The target is phasin, from Alphaproteobacteria.

Target sequence: MATDKSGFEVPEQMREMAEKSVDQARQAFDEFISVTQKAVSSAEEGATAVQSGASDIQRKSLSYAEENIEAAFGFAQSLVKAKDMEEMSALQQDFMKKQMETLGEQSRELSDRAVKAAQDAGESAKS

Starting minibinder: MKDEEDEDYSIYTFLIAIIKFVKRFIINLMKFIARIVADNGGGGPDEEVEEQLRRLEELLEKI

The two are predicted to dock like this:
Amino acid sequence: MATDKSGFEVPEQMREMAEKSVDQARQAFDEFISVTQKAVSSAEEGATAVQSGASDIQRKSLSYAEENIEAAFGFAQSLVKAKDMEEMSALQQDFMKKQMETLGEQSRELSDRAVKAAQDAGESAKS
Amino acid sequence: MKDEEDEDYSIYTFLIAIIKFVKRFIINLMKFIARIVADNGGGGPDEEVEEQLRRLEELLEKI
């Protein structure tokens, strides 16, 4: 028996629309990533060793951007299902905590690779 | 100025602001990806990547 108050019909319909929109965007994002991965693989097949080194940093950046976008979609999907401020705050805290851990790992990796790439480029320029 | 409707409105406003932030965050990262691919390709923007970027931007802006 559906006796939940009719007063929630508007929020329910908005939530369903938001869920569909996020799902559509997620599907389009998956296609975008697939096309992007093919483009990067094609460029690497024709690349020199120098281009391959720069491509490695860019490939890591692409992978991290993909991970961050997937996390953002998951967060958005959870938010549209939230019923009150308590749930939204808990979801936001969980997302921030996981993203801080992920960002720390990503930033360390990118910084290490960026320093190495700058050292390699600086040696070439100084010569 | 604050009654029960304003509290409910504040919750929706907060949710909308977060979703707009997430949408802009995603779009900026996708544009960053497309630019890296264009630079790496050596021949400029990849047609399939740019088409999917435009499609995704249109979908996100409708949200």
């Amino acid at each position: 028996m559906a006796t939940d108050k009719s007063g929630f019909e508007v929020p329910e319909q908005m939530r369903e629309m938001a869920e569909k929109s996020v799902d559509q965007a997620r599907q389009a994002f998956d296609e975008f990533i697939s096309v992007t991965q093919k483009a990067v693989s094609s460029a690497e097949e024709g690349a020199t060793a120098v281009q391959s080194g720069a491509s490695d940093i860019q490939r890591k950046s692409l992978s991290y951007a993909e991970e961050n976008i997937e996390a953002a979609f998951g967060f958005a999907q959870s938010l549209v299902k939230a019923k009150d401020m308590e749930e939204m705050s808990a979801l936001q805290q969980d997302f921030m905590k996981k993203q801080m851990e992920t960002l720390g790992e990503q930033s360390r990796e990118l910084s290490d690779r960026a320093v190495k790439a700058a050292q390699d480029a600086g040696e070439s320029a100084k010569s | 100025m604050k009654d029960e409707e304003d509290e409910d409105y504040s919750i929706y406003t907060f949710l909308i602001a977060i979703i707009k932030f997430v949408k802009r965050f995603i779009i900026n990262l996708m544009k960053f990806i497309a630019r890296i691919v264009a630079d790496n390709g050596g021949g400029g923007p990849d047609e399939e990547v740019e088409e999917q970027l435009r499609r995704l931007e249109e979908l996100l802006e409708k949200i």

Every structure and binding outcome here comes from a computed prediction, not a measurement.

## Variant 1: Phe25

The binder's Phe25 rests against the target's Asn68 and Ala72. What happens on changing phenylalanine 25 to methionine?

Result: Predicted binding is about the same, and the starting design remains the baseline. The aromatic ring may be dispensable, though the variant's placement on the target is uncertain.

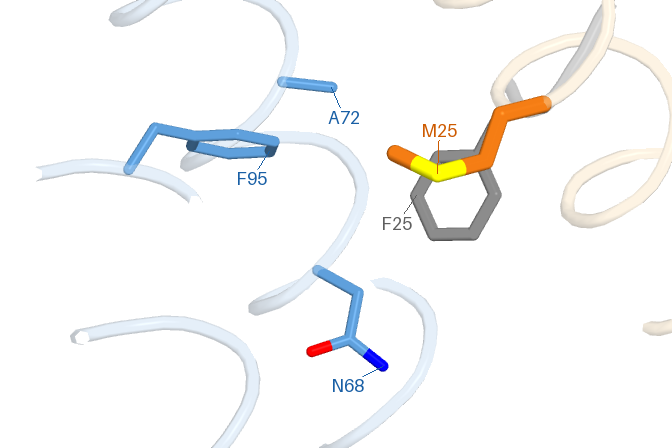
Phenylalanine 25 to methionine near target Asn68 and Ala72, with the old side chain gray, the new one orange and target residues blue. In every panel, a dashed line is a polar contact in that particular model; the text goes by what most predictions agree on, which may be fewer bonds.

## Variant 2: Val22 and Ile33

Binder Val22 touches target Ala72 and Phe75, while binder Ile33 sits among target Phe32, Thr36, Leu62 and Ala65. What comes of changing valine 22 to serine and isoleucine 33 to arginine?

Result: Predicted affinity falls, so the baseline stays. No reliable pose emerges. Both substitutions put polar groups at largely nonpolar sites, and either could be responsible.

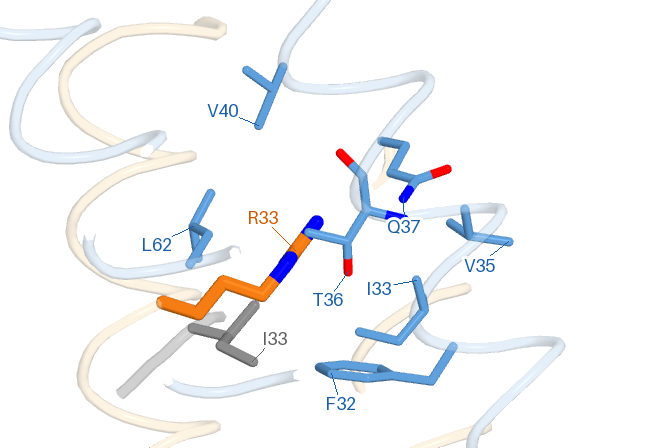
Isoleucine 33 to arginine, overlaid on the baseline's pose, near target Phe32, Thr36 and Leu62.

## Variant 3: Leu53 and Leu59

On the binder's second helix, Leu53 meets target Phe32, and Leu59 meets target Gln24 and Ala25. How does the design fare with leucine 53 to tyrosine and leucine 59 to proline?

Result: The pair is expected to hurt and is dropped. The new contacts are uncertain. Proline tends to disrupt helices, but its effect cannot be separated from the tyrosine's.

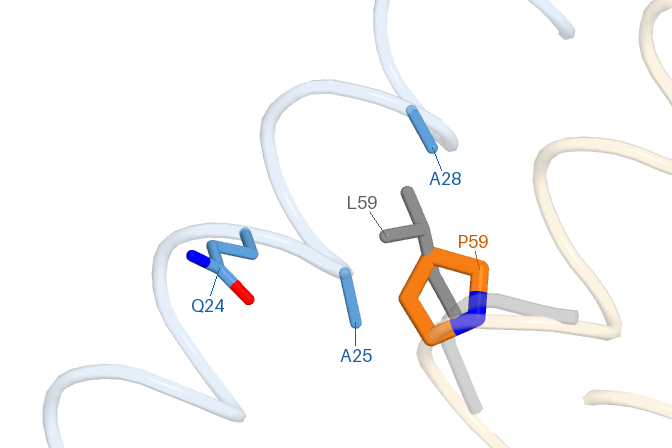
Leucine 59 to proline beside target Gln24, Ala25 and Ala28.

## Variant 4: Ile11

Early in the binder's first helix, Ile11 lies against target Met85 and Met88. Does changing isoleucine 11 to alanine matter?

Result: Predicted affinity holds steady, and the baseline keeps isoleucine. Alanine retains target Met85 and trades Met88 for Phe8, which may even things out.

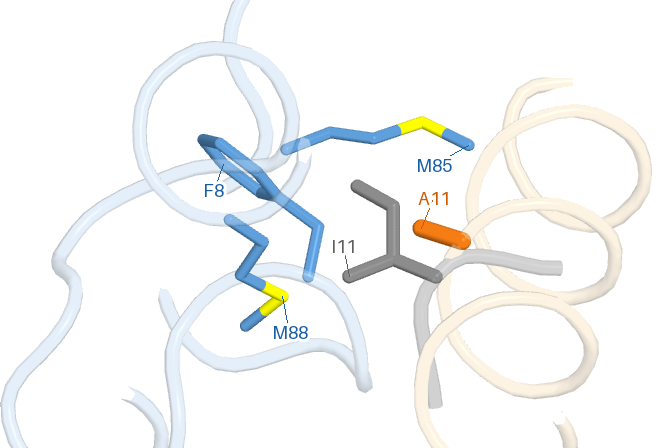
Isoleucine 11 to alanine with target Phe8, Met85 and Met88.

## Variant 5: Ile33

Target Phe32, Thr36, Leu62 and Ala65 surround the binder's Ile33. What does isoleucine 33 to aspartate do on its own?

Result: The variant is predicted to bind more weakly and is set aside. Its pose is unresolved, but burying a charge in this greasy patch is probably costly, which would also fit the earlier arginine variant.

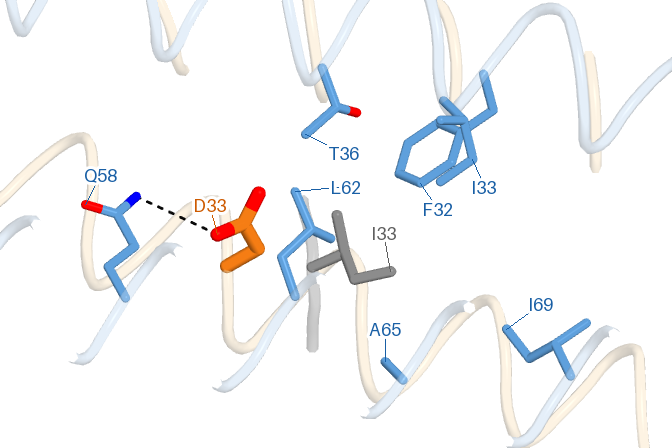
Isoleucine 33 to aspartate among target Phe32, Thr36, Leu62 and Ala65.

## Variant 6: Phe32

The binder's own Phe32 leans on target Ser61. What follows from changing phenylalanine 32 to isoleucine?

Result: Predicted binding hardly moves, and phenylalanine stays. Isoleucine finds no lasting partner on the target, suggesting that the serine contact contributes little.

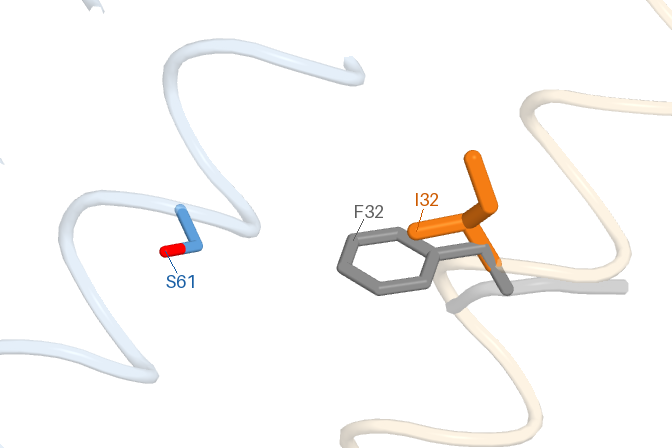
Phenylalanine 32 to isoleucine near target Ser61.

## Variant 7: Asn40

At the end of the binder's first helix, Asn40 forms a hydrogen bond with target Gln58. What is the effect of asparagine 40 to lysine?

Result: Predicted binding is stronger, and Lys40 joins the baseline. On the target, it lies against Val40 and Gln58, forms a salt bridge with Glu44 and hydrogen bonds to Ser55. Its reach and positive charge likely outweigh the loss of two contacts elsewhere, binder Ile11 with target Met88 and binder Val22 with target Ala72.

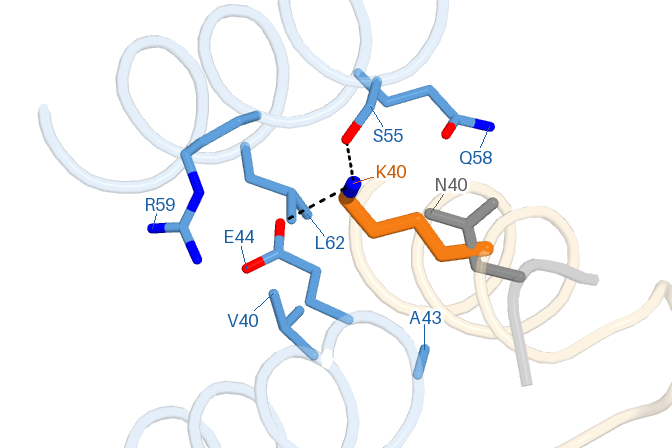
Asparagine 40 to lysine with target Val40, Glu44, Ser55 and Gln58.

## Variant 8: Val49

Val49, on the binder's second helix, nestles against target Phe32 and Val35. How does the interface respond to valine 49 to alanine?

Result: Predicted affinity falls sharply, so valine stays. The variant cannot be placed with confidence, but trimming the side chain plausibly removes packing that anchors this helix.

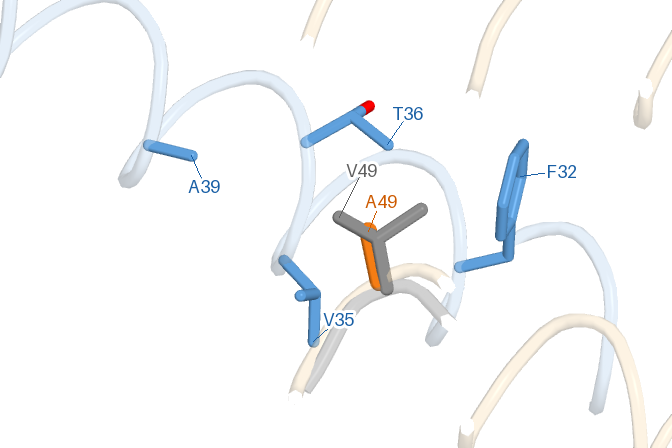
Valine 49 to alanine near target Phe32 and Val35.

## Variant 9: Leu29 and Leu59

Binder Leu29 contacts target Asn68 and Ile69, while binder Leu59 now only grazes target Gln24 and Ala28. What about leucine 29 to valine together with leucine 59 to arginine?

Result: Predicted binding is much weaker, and neither substitution is kept. With no trustworthy pose, the cause is open: valine may fall short of its partners, arginine may suit its surroundings poorly, or both.

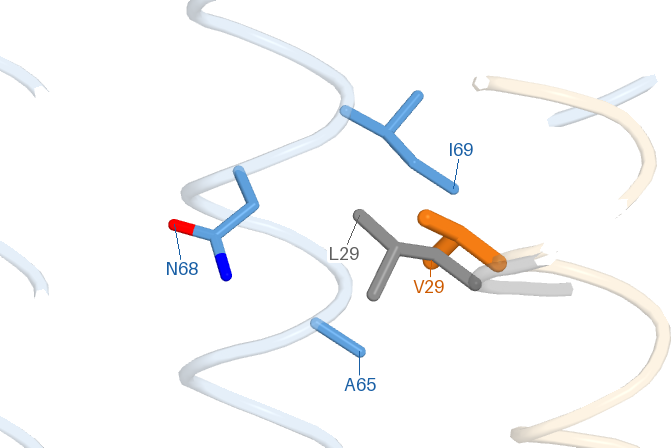
Leucine 29 to valine near target Ala65, Asn68 and Ile69.

## Variant 10: Ile11

In the current baseline, binder Ile11 touches only target Met85. What happens with isoleucine 11 to phenylalanine?

Result: Predicted affinity rises, and Phe11 is carried forward. The ring spreads across target Asp84, Met85 and Met88, probably covering surface that isoleucine and alanine leave open.

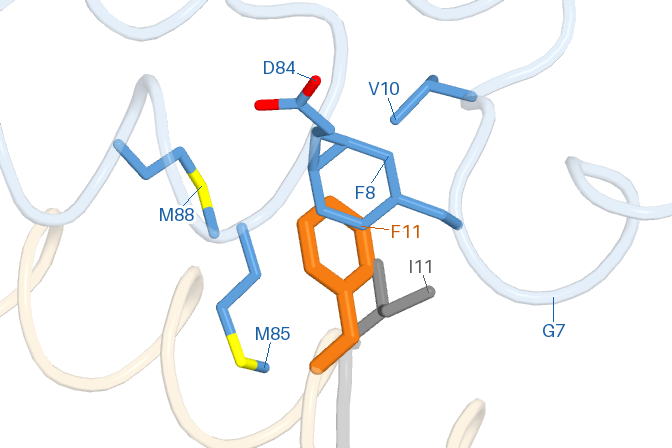
Isoleucine 11 to phenylalanine with target Asp84, Met85 and Met88.

## Variant 11: Phe14

One helical turn along, binder Phe14 sits against target Met85 and Met88. How does phenylalanine 14 to arginine fare?

Result: This variant is predicted to bind more tightly and becomes the baseline. Arginine keeps both methionine contacts and adds hydrogen bonds to target Ser89 and Gln92, while binder Ile18 picks up target Met88. Arginine's hydrocarbon stem seems to stand in for the ring as its tip reaches polar partners.

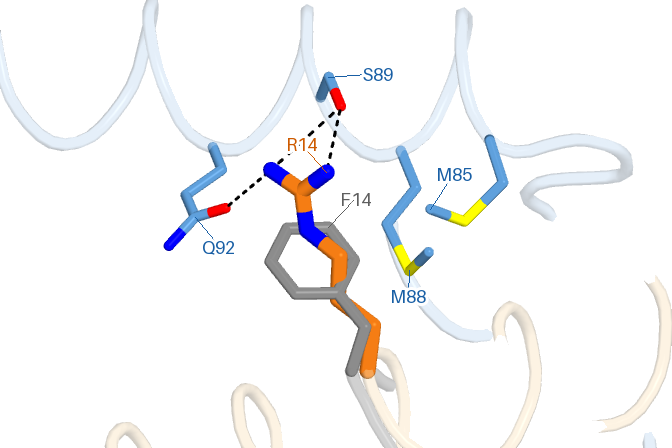
Phenylalanine 14 to arginine with target Met85, Met88, Ser89 and Gln92.

## Variant 12: Ala38

Ala38, on the binder's first helix, has no consistent contact with the target. Does alanine 38 to arginine make a difference?

Result: The substitution is expected to hurt and is discarded. Arginine finds no stable partner either, while binder Pro45 and Leu56 gain contacts with target Ala39 and Ala28, respectively. These contacts do not explain the decline.

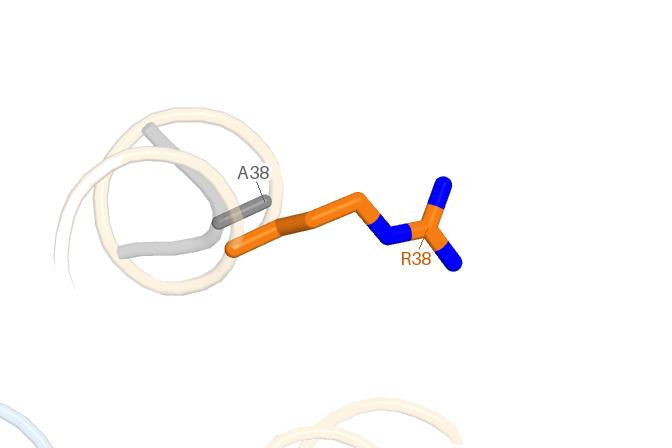
Alanine 38 to arginine, with no target residue near enough to draw.

## Variant 13: Arg55

Binder Arg55 pairs with target Glu31 in the starting design but has no steady partner in the baseline. What does arginine 55 to valine do?

Result: Predicted binding is essentially unchanged, so arginine remains. Valine just brushes target Ala28, which binder Leu56 also meets. The charge appears to matter little at this stage.

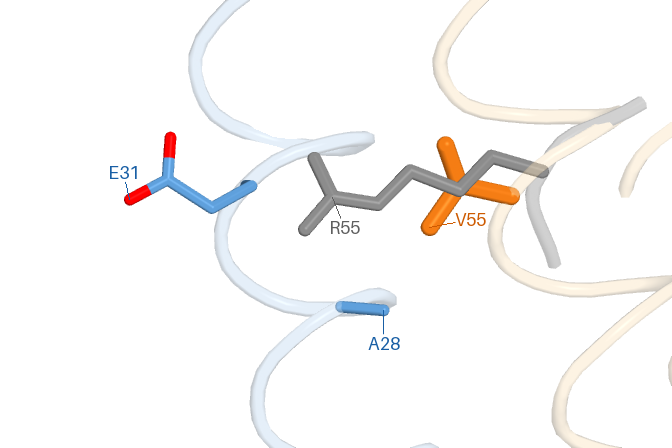
Arginine 55 to valine near target Ala28 and Glu31.

## Variant 14: Ser10

Binder Ser10 makes only glancing contact with target Met85. What comes of serine 10 to aspartate?

Result: Predicted affinity stays level, and the baseline stands. Aspartate is just as marginal a contact, so the position is probably peripheral. Elsewhere, binder Ile36 gains target Ser61 with no evident benefit.

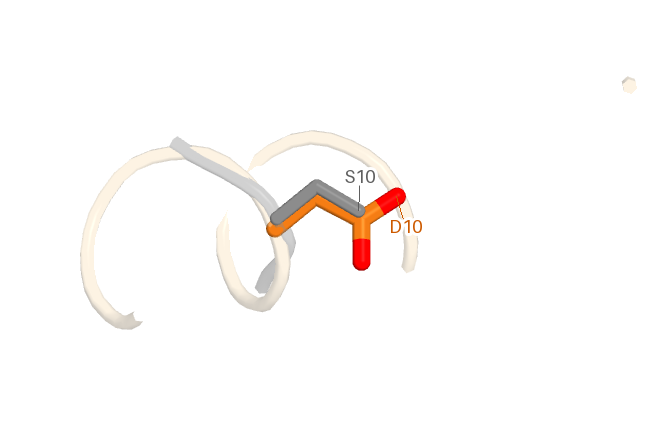
Serine 10 to aspartate, with no target residue within drawing distance.

## Variant 15: Ile18

Binder Ile18 fits against target Phe75, Leu79, Met88 and Gln92. What is the effect of isoleucine 18 to valine?

Result: There is little change in predicted binding, and isoleucine is retained. Valine loses target Met88 but holds the rest, which seems sufficient. Binder Glu48 also gains a contact with target Val35.

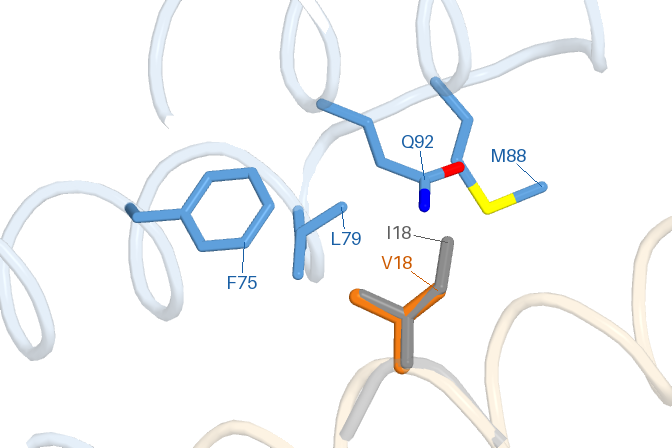
Isoleucine 18 to valine with target Phe75, Leu79, Met88 and Gln92.

## Variant 16: Leu15 and Leu59

Binder Leu15 touches target Leu79 and Met88, and binder Leu59 rests on target Gln24 and Ala25. How do leucine 15 to isoleucine and leucine 59 to valine work together?

Result: Predicted binding is weaker, so both leucines stay. Val59 keeps its partners, but Ile15 loses target Leu79. Binder Phe11, Tyr12 and Ile19 gain target Ala82, Pro11 and Ala76, respectively. The lost contact may matter more, as may the lower helix preference of both new residues; neither substitution is tested alone.

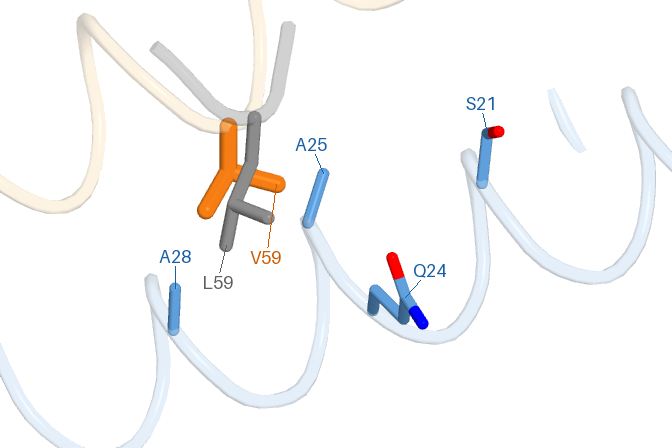
Leucine 59 to valine near target Gln24 and Ala25.

## Variant 17: Asp8 and Leu53

Binder Asp8 has no regular target partner, and binder Leu53 now only skims target Phe32. What happens with aspartate 8 to glutamate and leucine 53 to phenylalanine?

Result: The pair is expected to help, and both enter the baseline. Phe53 settles against target Phe32, while Glu8 lightly touches target Gly7. Binder Leu56 gains target Ala28, and binder Leu60 gains target Phe73. Packing between aromatic rings is a plausible cause, though the credit cannot be divided.

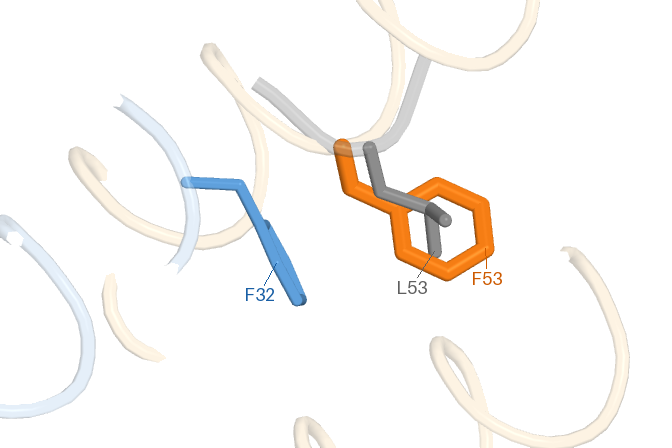
Leucine 53 to phenylalanine beside target Phe32.

## Variant 18: Ile18

Binder Ile18 still meets target Phe75, Leu79, Met88 and Gln92. Does moving its branch point, by changing isoleucine 18 to leucine, matter?

Result: Predicted affinity is much the same, and the baseline is unchanged. Leucine gives up target Phe75 and keeps the others. Taken with valine, this suggests that the site accepts several aliphatic shapes.

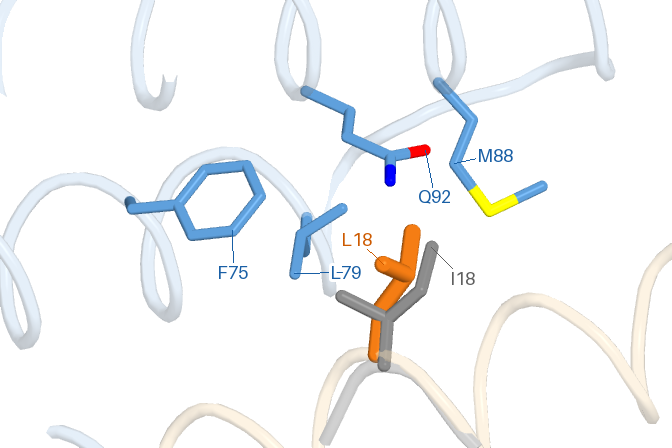
Isoleucine 18 to leucine with target Phe75, Leu79, Met88 and Gln92.

## Variant 19: Lys40

Binder Lys40 touches target Val40, pairs with Glu44 and hydrogen bonds to Ser55 and Gln58, close to the target's positive Arg59. What does lysine 40 to arginine do?

Result: Predicted affinity falls, so lysine stays. Arginine keeps the salt bridge and bonds to both the side chain and backbone of target Ser55, but loses the hydrogen bond to Gln58. Binder Arg14 adds packing against target Ser89. The lost bond, or a bulkier positive group near target Arg59, may be the cost, though the contacts give no clear answer.

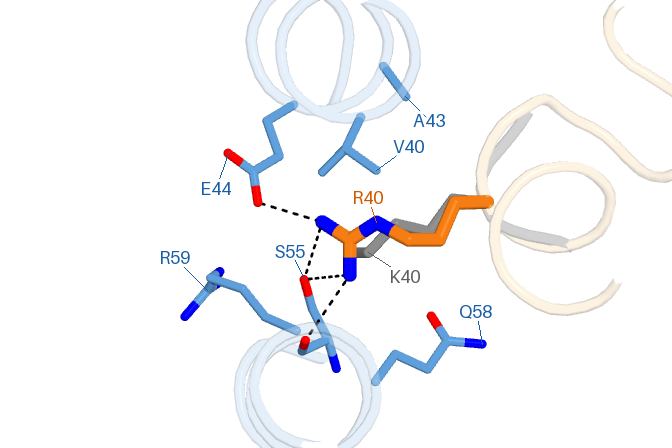
Lysine 40 to arginine with target Glu44, Ser55, Gln58 and Arg59.

## What this target wants

The best design is variant 17, predicted to bind far more tightly than the start. It carries aspartate 8 to glutamate, isoleucine 11 to phenylalanine, phenylalanine 14 to arginine, asparagine 40 to lysine and leucine 53 to phenylalanine.

Final sequence: MKDEEDEEYSFYTRLIAIIKFVKRFIINLMKFIARIVADKGGGGPDEEVEEQFRRLEELLEKI

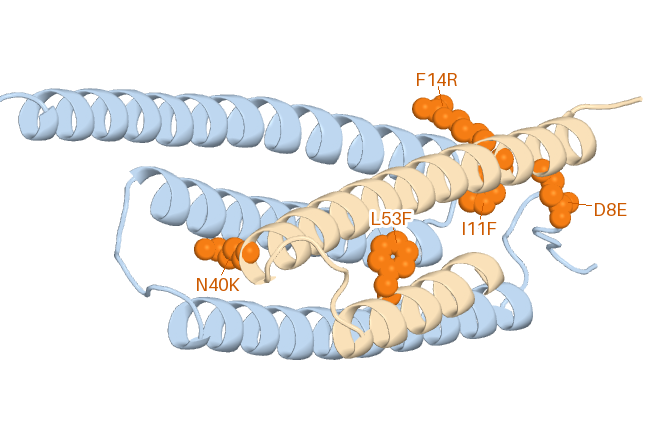
The final complex, with the target pale blue, the binder pale orange and the substituted side chains as orange spheres.

The predictions favor a hydrophobic face spanning both binder helices. Ile33 and Val49 have the clearest support, while the case for Leu15, Val22, Leu29, Phe53 and Leu59 rests on paired substitutions. Near target Met85 and Met88, they favor an aromatic ring at binder position 11 and an arginine at 14 that both packs and hydrogen bonds. At binder position 40, facing target Glu44, they prefer lysine to asparagine or arginine.

Binder positions 10, 18, 25, 32 and 55 tolerate the substitutions tried. The predictions argue against a charge at binder position 33, a smaller side chain at 49, arginine at 38 and, less certainly, proline in the second helix.